Changes to a nanobody designed against a PemK/MazF family toxin

The target is a type II toxin-antitoxin system PemK/MazF family toxin from Lactobacillales.

Target sequence: MKAMDIYIADVPFDDIDKSKVRPALVVKVSQNRVNVFKITSKYKNKSNVIKQLYYPIKEWKSAGLSHPSYVDTHRTYNLPQEKIFAKKPLGKLSDIDRIQLFEFIQAKLGEQKRQK

Starting nanobody, numbered sequentially rather than by an antibody scheme: QVQLQESGGGLVQAGGSLRLSCAASGSGYKMALAGWYRQAPGKQRELLASIISPSFIEYADSVKDRFTISRDNAKNTVYLQINSLKPEDTAVYYCNSKKLDRRRGLLDYWGQGTQVTVSS

The two are predicted to dock like this:
């Protein structure tokens, strides 16, 4: 398991004591834990504020995803590794998507710093 | 003209270590996705590690416990610490830098390579 790999994981919801099995993008691996972003194909019915935090994966098919998908960048989730269900990833982000995702995140951080 | 200059290669005994460096220069170029690859004779070039930031690092499975990638943005330089070297690590090691440009698309620059030779 390594950064930029995509796994199926059991990821909690933010606002209720429930979770959902979904694709997740690995950001950092520690001993027994992993930091991930959620990946979702549900975009259409989100508010404009939420949509601004969704990075559209350009090369989602080569990344191992079945549908056009988004990285939800509003937060990371720190999961125990047993929440990752397979020994092998679905795939990994392409170089283009890695660069674009990083630039997307940096642009949002820059917008936050400019707001007072 | 963008140039990538590798350094730090050489001859080393098995079990030894080297620190490879790659400095980017030219036209105010700042690396975005920086990486290290290697190519042994008769083999295809393989990715070893790549980095955008400390939170965005990738390692090949074959080297993840022995190699460490890092970068110094002030020096526009990427490093590869290569430990516990084995004769099968003998190869030319290449620096790579990828960056998205609005006009030109994906810019993809390579260094000339530095030889690493591991004796038994």
């Amino acid at each position: 398991m390594k950064a930029m790999d995509i796994y199926i994981a059991d990821v909690p919801f933010d606002d209720i004591d429930k979770s959902k099995v979904r694709p997740a993008l690995v950001v950092k691996v520690s001993q027994n834990r992993v930091n991930v972003f959620k990946i979702t194909s549900k975009y259409k019915n989100k508010s404009n504020v939420i949509k601004q935090l969704y990075y559209p994966i350009k090369e989602w098919k080569s990344a191992g995803l079945s549908h056009p998908s988004y990285v939800d960048t509003h937060r990371t989730y720190n999961l125990p590794q047993e929440k990752i269900f397979a020994k092998k990833p679905l795939g990994k982000l392409s170089d283009i998507d890695r660069i674009q995702l990083f630039e997307f995140i940096q642009a949002k951080l820059g917008e936050q710093k400019r707001q007072k | 003209q963008v140039q990538l200059q590798e350094s730090g290669g050489g001859l080393v005994q098995a079990g030894g270590s080297l620190r490879l460096s790659c400095a980017a220069s030219g036209s105010g170029y700042k690396m975005a996705l920086a990486g290290w690859y290697r190519q042994a004779p008769g083999k295809q070039r393989e990715l070893l590690a790549s980095i955008i930031s400390p939170s965005f690092i990738e390692y090949a499975d074959s080297v993840k416990d022995r190699f460490t990638i890092s970068r110094d943005n002030a020096k526009n330089t990427v490093y590869l610490q290569i430990n516990s070297l084995k004769p099968e690590d003998t190869a030319v090691y290449y620096c790579n830098s990828k960056k998205l440009d609005r006009r030109r698309g994906l810019l993809d620059y390579w260094g000339q390579g530095t030889q690493v030779t591991v004796s038994s």

All structures and binding effects described here are computed predictions, not experimental findings.

Round 1 applies Ile52Phe+Leu100Lys to the starting design, the initial baseline. Ile52 in CDR2 rests against target Arg98, Ile99 and Phe102, and Leu100 in CDR3 against target Ile99 and Gln100. For this variant, the predicted strength of binding shrinks. The pose shifts, placing Phe52 on target Phe102, Glu103 and Gln106, and Lys100 on target Ile96 and Gln100. Binder Ser50 loses its hydrogen bond to target Arg98, and Leu33 trades target Asp95 for Phe102. The larger ring may displace the binder, although neither change is isolated.

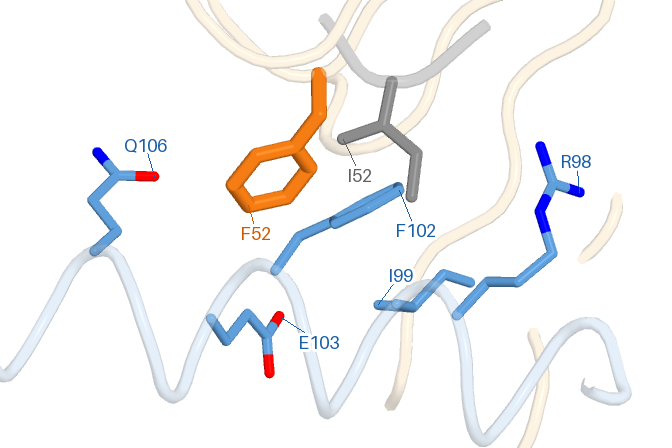
Ile52Phe near target Arg98, Ile99, Phe102, Glu103 and Gln106, with the old side chain gray, the new one orange and target residues blue. Only one of the repeated predictions is pictured each time, with dashes for its possible hydrogen bonds; the text follows the consensus of the predictions, so the two can differ.

Round 2 introduces Phe56Trp+Leu100Gly. Phe56 in CDR2 lies on a hydrophobic target patch of Met4, Leu101, Phe102 and Ile105, with a backbone hydrogen bond to target Arg98, while Leu100 meets target Ile99 and Gln100. The variant is predicted to be a better binder and becomes the baseline. Trp56 covers the same patch without the hydrogen bond, and Gly100 only grazes target Ile96 and Ile99. The broader indole may fill the patch more fully, but removing the leucine could also contribute.

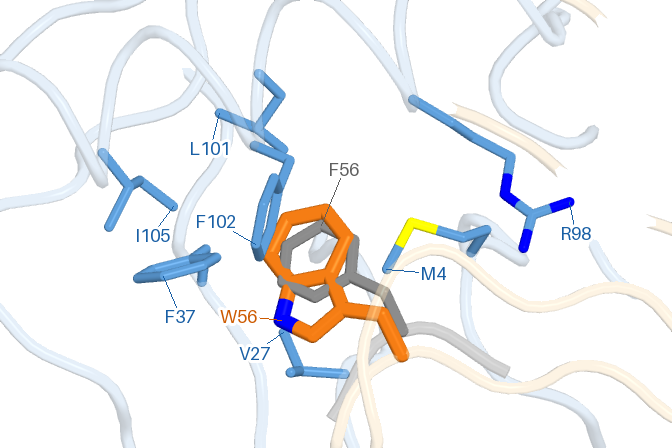
Phe56Trp with target Met4, Leu101, Phe102, Ile105 and neighboring residues.

Round 3 tests Ile57Val+Leu106Ile. Ile57 in CDR2 scarcely reaches target Ala3, and Leu106 in CDR3 sits against target Ile96. Bearing these changes, the binder is expected to bind less strongly than the baseline. Val57 remains peripheral, Ile106 touches target Asp95 as well as Ile96, and binder Ile52 loses contact with target Arg98. That loss may matter, but either change could be behind it.

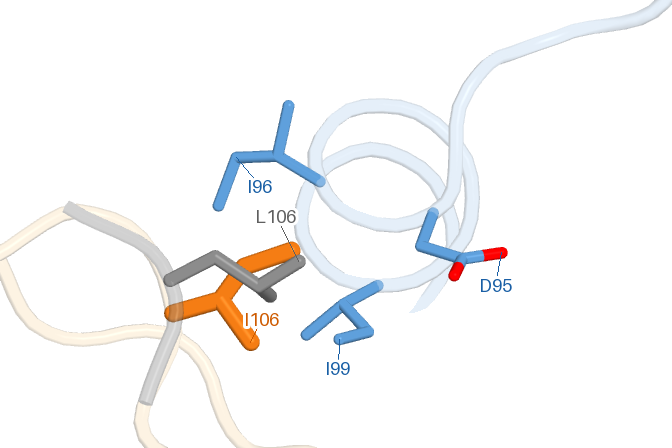
Leu106Ile beside target Asp95, Ile96 and Ile99.

Round 4 makes Leu106Ile alone, replacing the leucine that contacts target Ile96. Against the target, this variant performs worse than the baseline in the predictions. Ile106 again reaches target Asp95 and Ile96, so lost contact is not the explanation. Branching closer to the backbone may suit this loop position less well, and this change could account for the decline in round 3.

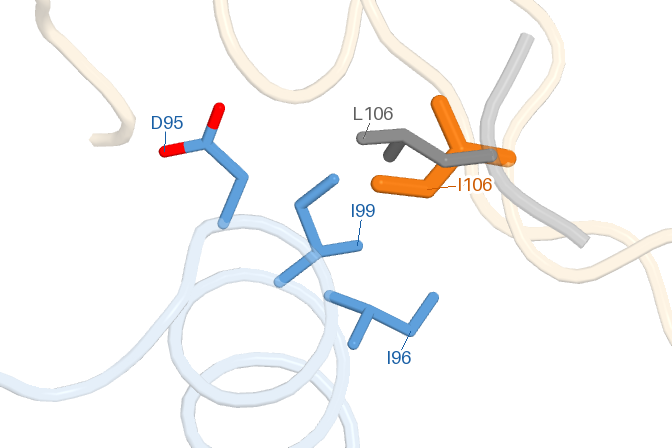
Leu106Ile with target Asp95, Ile96 and Ile99.

Round 5 combines Ser55Ala+Ile57Val in CDR2, where the original residues only brush target Val27 and Ala3, respectively. Calculations indicate that the pair is roughly neutral toward complex formation, and the baseline stays. Both new residues keep the same marginal contacts, suggesting that these edge positions tolerate slightly smaller side chains.

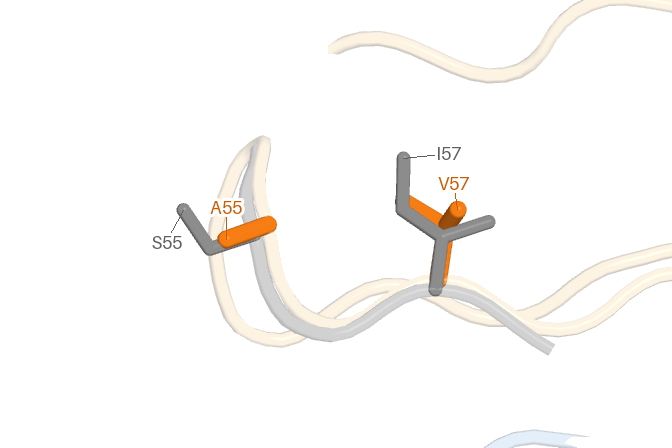
Ser55Ala+Ile57Val, with no target residue near enough to be drawn.

Round 6 brings in Leu33Asn+Gly105Asp+Leu106Gly. Leu33 in CDR1 lies against target Asp95 and Ile99, while Gly105 skims target Ile96 and Leu106 rests on it. With these changes, the modelled complex seems far more loosely bound. No reliable pose emerges, so new contacts cannot be assigned. Removing both leucines probably uncovers the target's isoleucines, and the added aspartate may be unwelcome near target Asp95 and Asp97.

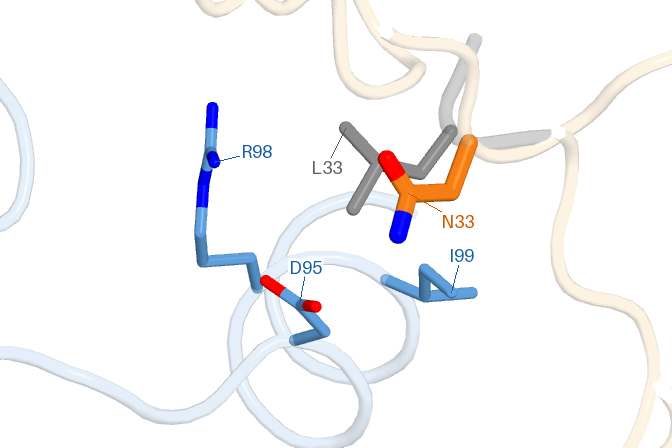
Leu33Asn near target Asp95, Arg98 and Ile99, with the variant superimposed on the earlier design's pose.

Round 7 examines Gly100Glu, at a glycine only lightly touching target Ile96 and Ile99. The computed strength of binding shrinks relative to the baseline. Glu100 leans on target Gln100 and forms a hydrogen bond with it, yet this does not translate into a gain. Partly burying a carboxylate near hydrophobic and acidic target residues may cost more than the bond returns, or the loop may benefit from glycine's flexibility.

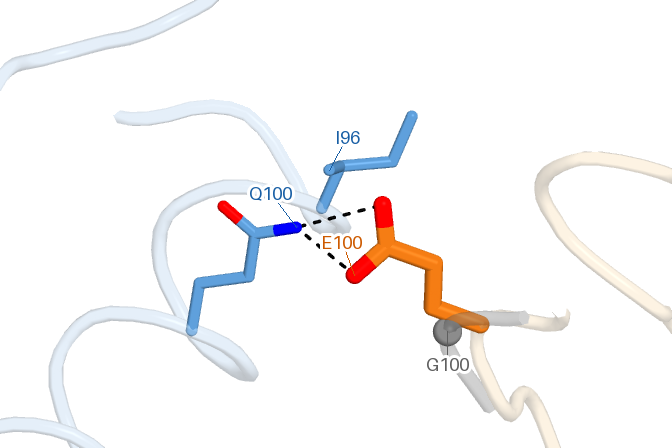
Gly100Glu beside target Ile96 and Gln100.

Round 8 makes Trp56Met, replacing the ring that spans target Met4, Leu101, Phe102 and Ile105. The variant is predicted to be a worse binder than the baseline. Met56 retains target Met4 and Phe102 but no longer reaches Leu101 or Ile105. Since this is the only change, it suggests that hydrophobicity alone is insufficient here and that the breadth of tryptophan matters.

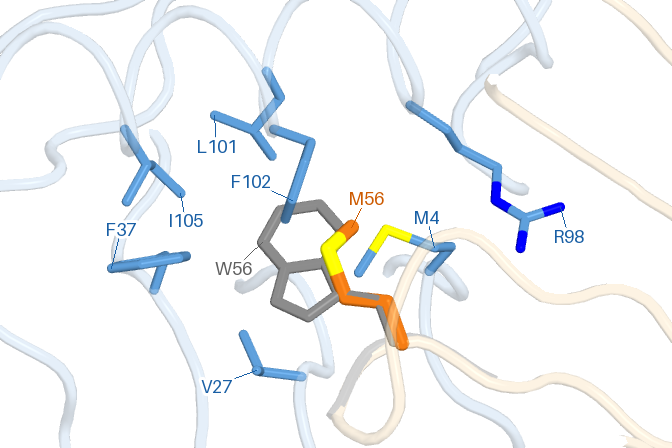
Trp56Met at the target patch that includes Met4, Leu101, Phe102 and Ile105.

Round 9 pairs Lys98Arg+Leu106Arg in CDR3. Lys98 lies against target Asp95 and forms a salt bridge with it, and Leu106 covers target Ile96. Bearing both arginines, the binder is expected to bind much less strongly, and its position on the target becomes uncertain. Arg98 preserves the binder's charge but alters its geometry, while Arg106 puts a charge where a hydrophobic contact had been. Either could be disruptive.

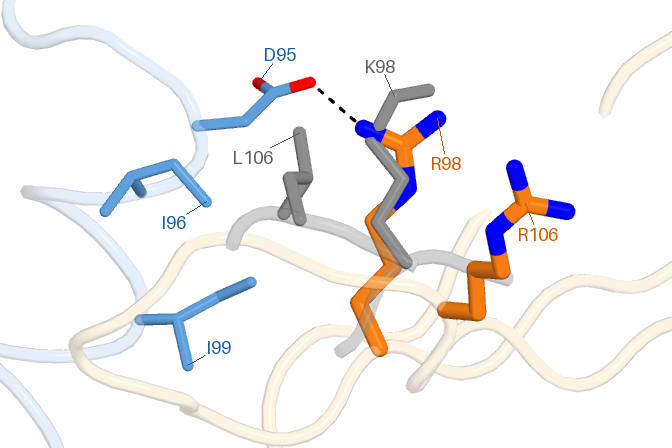
Lys98Arg+Leu106Arg near target Asp95, Ile96 and Ile99.

Round 10 applies Ile52Leu+Ser55Arg+Leu106Trp. Ile52 sits on target Arg98, Ile99 and Phe102, Ser55 just reaches target Val27, and Leu106 meets target Ile96. Against the target, the variant is predicted to perform far worse than the baseline, with no dependable pose. Reshaping a central contact while adding bulk on either side may spoil the fit, although the individual effects cannot be separated.

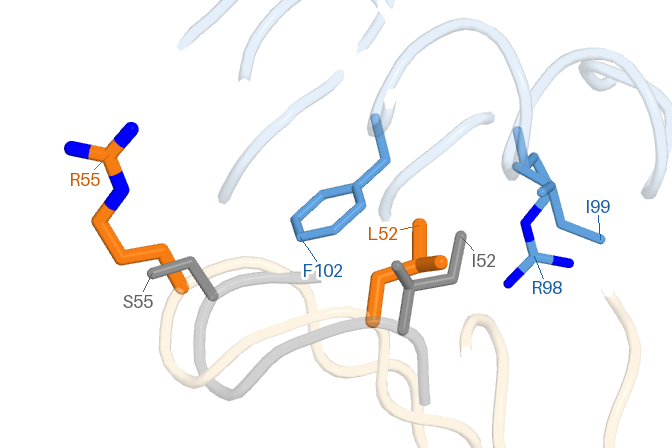
Ile52Leu+Ser55Arg with target Arg98, Ile99 and Phe102.

Round 11 introduces Ser50Trp+Ser53Trp+Ser55Leu in CDR2. Ser50 hydrogen-bonds to target Arg98, Ser53 lies against target Phe102, and Ser55 is at the fringe near target Val27. Calculations indicate that the combination strongly disfavors complex formation, and they yield no trustworthy arrangement. The serine hydrogen bond is necessarily lost, and the large replacements probably crowd a loop that already sits close to the target.

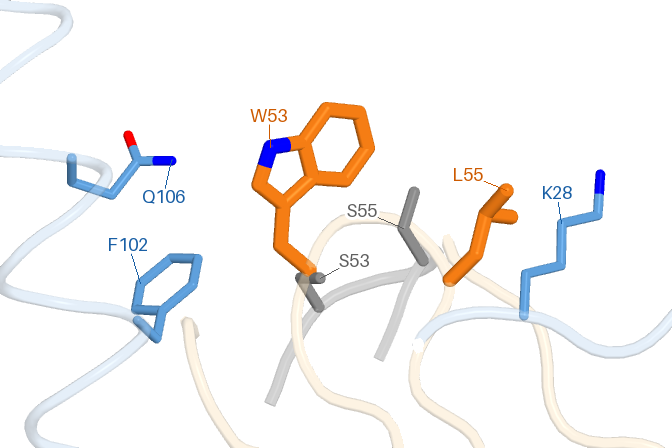
Ser53Trp+Ser55Leu near target Lys28, Phe102 and Gln106.

Round 12 tests Ile52Thr+Leu106Arg. Ile52 contacts target Arg98, Ile99 and Phe102, and Leu106 contacts target Ile96. With this pair, the predicted complex seems far more loosely bound than the baseline, and no clear binding mode remains. Both changes put polar groups against largely hydrophobic surface. Leu106Arg is shared with round 9, which casts suspicion on it without clearing Ile52Thr.

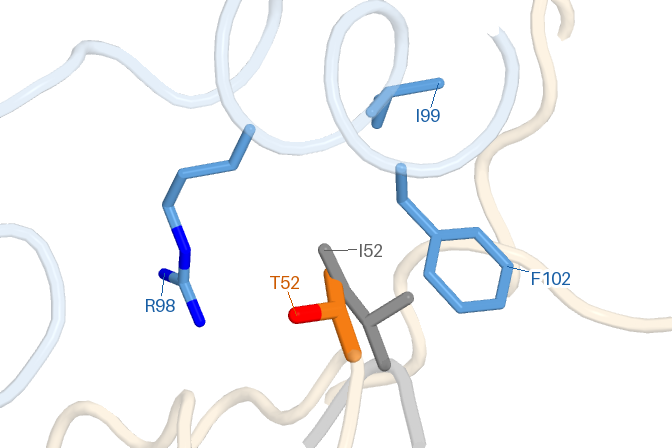
Ile52Thr facing target Arg98, Ile99 and Phe102.

Round 13 combines Ser55Met+Trp56Tyr+Gly100Ile. Ser55 grazes target Val27, Trp56 covers target Met4, Leu101, Phe102 and Ile105, and Gly100 makes faint contact with target Ile96 and Ile99. For this variant, the predicted strength of binding shrinks sharply. Met55 stays marginal, and Tyr56 keeps only target Met4 and Phe102, as methionine did. Ile100 gains contact with target Ile96, Ile99 and Gln100, but this apparently cannot offset the poorer coverage at binder position 56 and may itself strain the loop.

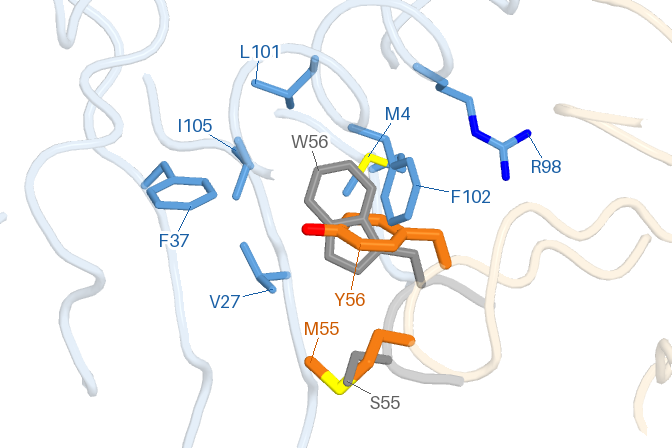
Trp56Tyr+Ser55Met with target Met4, Val27, Leu101, Phe102, Ile105 and neighboring residues.

Round 14 makes Ala32Ser+Trp56Phe. Ala32 in CDR1 rests on target Ile99, and Trp56 on target Met4, Leu101, Phe102 and Ile105. The variant is computed to be a worse binder than the baseline. Ser32 scarcely meets target Ile99, and Phe56 now holds only target Leu101 and Phe102, less than it did in the starting design. Both changes thin the hydrophobic contact, so either may contribute.

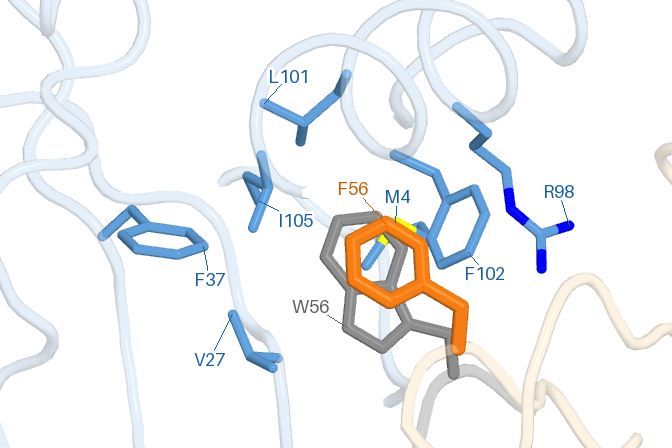
Trp56Phe among target residues including Met4, Leu101, Phe102 and Ile105.

Round 15 applies Ser53Gln+Leu106Ile, where Ser53 adjoins target Phe102 and Leu106 adjoins target Ile96. Bearing these changes, the binder is predicted to bind far less strongly, and no convincing pose is found. Leu106Ile alone caused a milder decline and kept its contacts, so the additional loss points to Gln53, which may be too long for the space beside target Phe102.

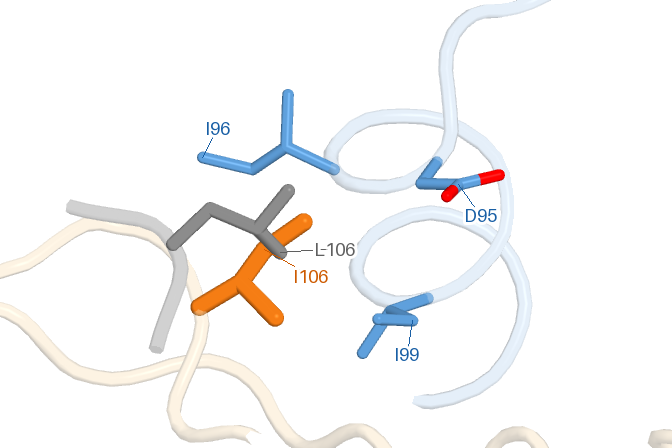
Leu106Ile next to target Asp95, Ile96 and Ile99.

Round 16 introduces Ser50Asp+Ser55Ala+Lys99Arg. Ser50 hydrogen-bonds to target Arg98, while Ser55 and CDR3 residue Lys99 only brush target Val27 and Ile99, respectively. Against the target, the variant is predicted to perform better than the baseline and replaces it. Asp50 forms a salt bridge with target Arg98, despite lying near the like charge of target Asp95. Ala55 has no persistent target contact, Arg99 remains marginal, and binder Tyr59 gains a backbone hydrogen bond to target Lys2. The salt bridge is a plausible source of the gain, though no variant isolates it.

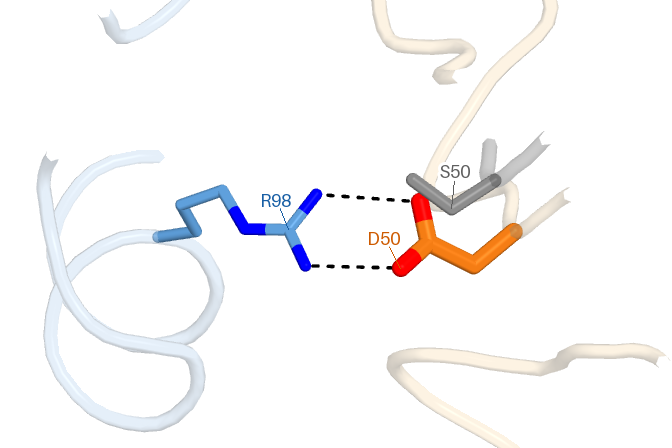
Ser50Asp beside target Arg98.

Round 17 examines Gly105Arg, at a CDR3 glycine that skims target Ile96. Calculations indicate that the change favors complex formation, and the variant becomes the baseline. Arg105 itself still hardly meets target Ile96. Instead, neighboring binder Arg104 now hydrogen-bonds to target Tyr55 and the backbone of Pro56, and lies against target Lys58. The benefit therefore seems indirect, perhaps because replacing glycine settles the loop in a shape that presents Arg104 to the target.

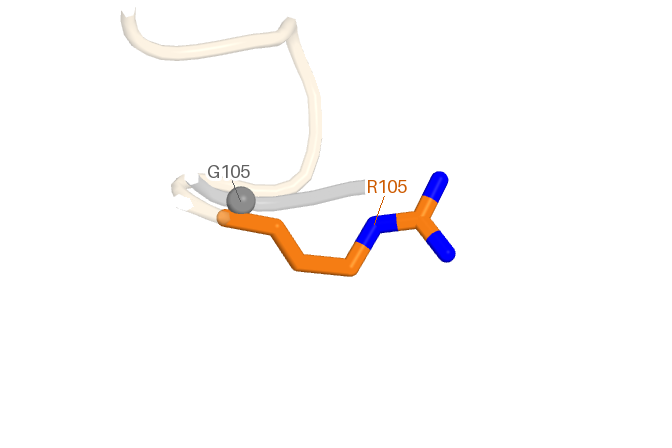
Gly105Arg, with no target residue close enough to be shown.

Round 18 tests Asp50Tyr+Glu58Asp in CDR2. Asp50 forms a salt bridge with target Arg98 while sitting near target Asp95, and Glu58 forms salt bridges with target Lys92 and Arg98. With these changes, the modelled complex seems far more loosely bound and lacks a reliable pose, so the baseline stays. Tyrosine replaces one charge with a bulky ring, and the shorter Asp58 may fall short of its partners, together undoing the pairing around target Arg98.

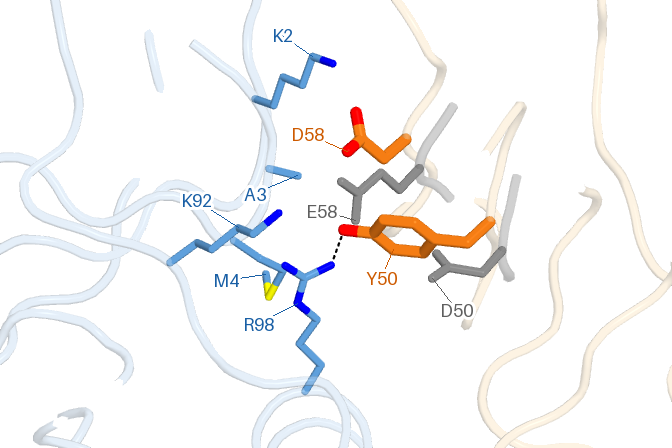
Asp50Tyr+Glu58Asp with target Lys2, Ala3, Met4, Lys92 and Arg98.

The best design overall is that of round 17, carrying Ser50Asp+Ser55Ala+Phe56Trp+Lys99Arg+Leu100Gly+Gly105Arg. It is predicted to bind far better than the starting design, with a confidently modelled interface. In this model, binder Arg99 also forms a salt bridge with target Glu103, and binder Arg104 forms one with target Asp97 and a hydrogen bond with target Gln100.

Final sequence: QVQLQESGGGLVQAGGSLRLSCAASGSGYKMALAGWYRQAPGKQRELLADIISPAWIEYADSVKDRFTISRDNAKNTVYLQINSLKPEDTAVYYCNSKRGDRRRRLLDYWGQGTQVTVSS

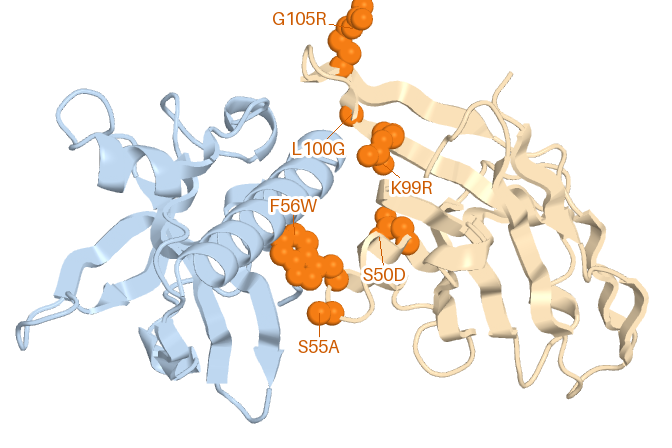
The whole final complex, with the target pale blue, the binder pale orange and side chains that differ from the start as orange spheres.

The predictions favor a binder that closely covers the target helix from Asp95 to Ile105 and pairs with the surrounding charges. Tryptophan at binder position 56 best suits the patch of target Met4, Leu101, Phe102 and Ile105. Binder Ala32, Leu33, Ile52 and Leu106 supply aliphatic cover along target Ile96, Ile99 and Phe102, with a small residue at binder position 53. Acidic residues at binder positions 50, 58 and 61 meet target Arg98, Lys92 and Lys2, while basic residues at binder positions 98, 99 and 104 meet target Asp95, Glu103 and Asp97. Glycine at binder position 100 and arginine at 105 are favored despite little direct contact.

The predictions argue against smaller side chains at binder position 56, glutamate at 100 and even the conservative isoleucine at 106. Less certainly, because these changes come only in combination, they also discourage bulk at binder positions 50, 52, 53 and 55, polar replacements for the aliphatic contacts, and altering Glu58 or Lys98 even when the charge is kept.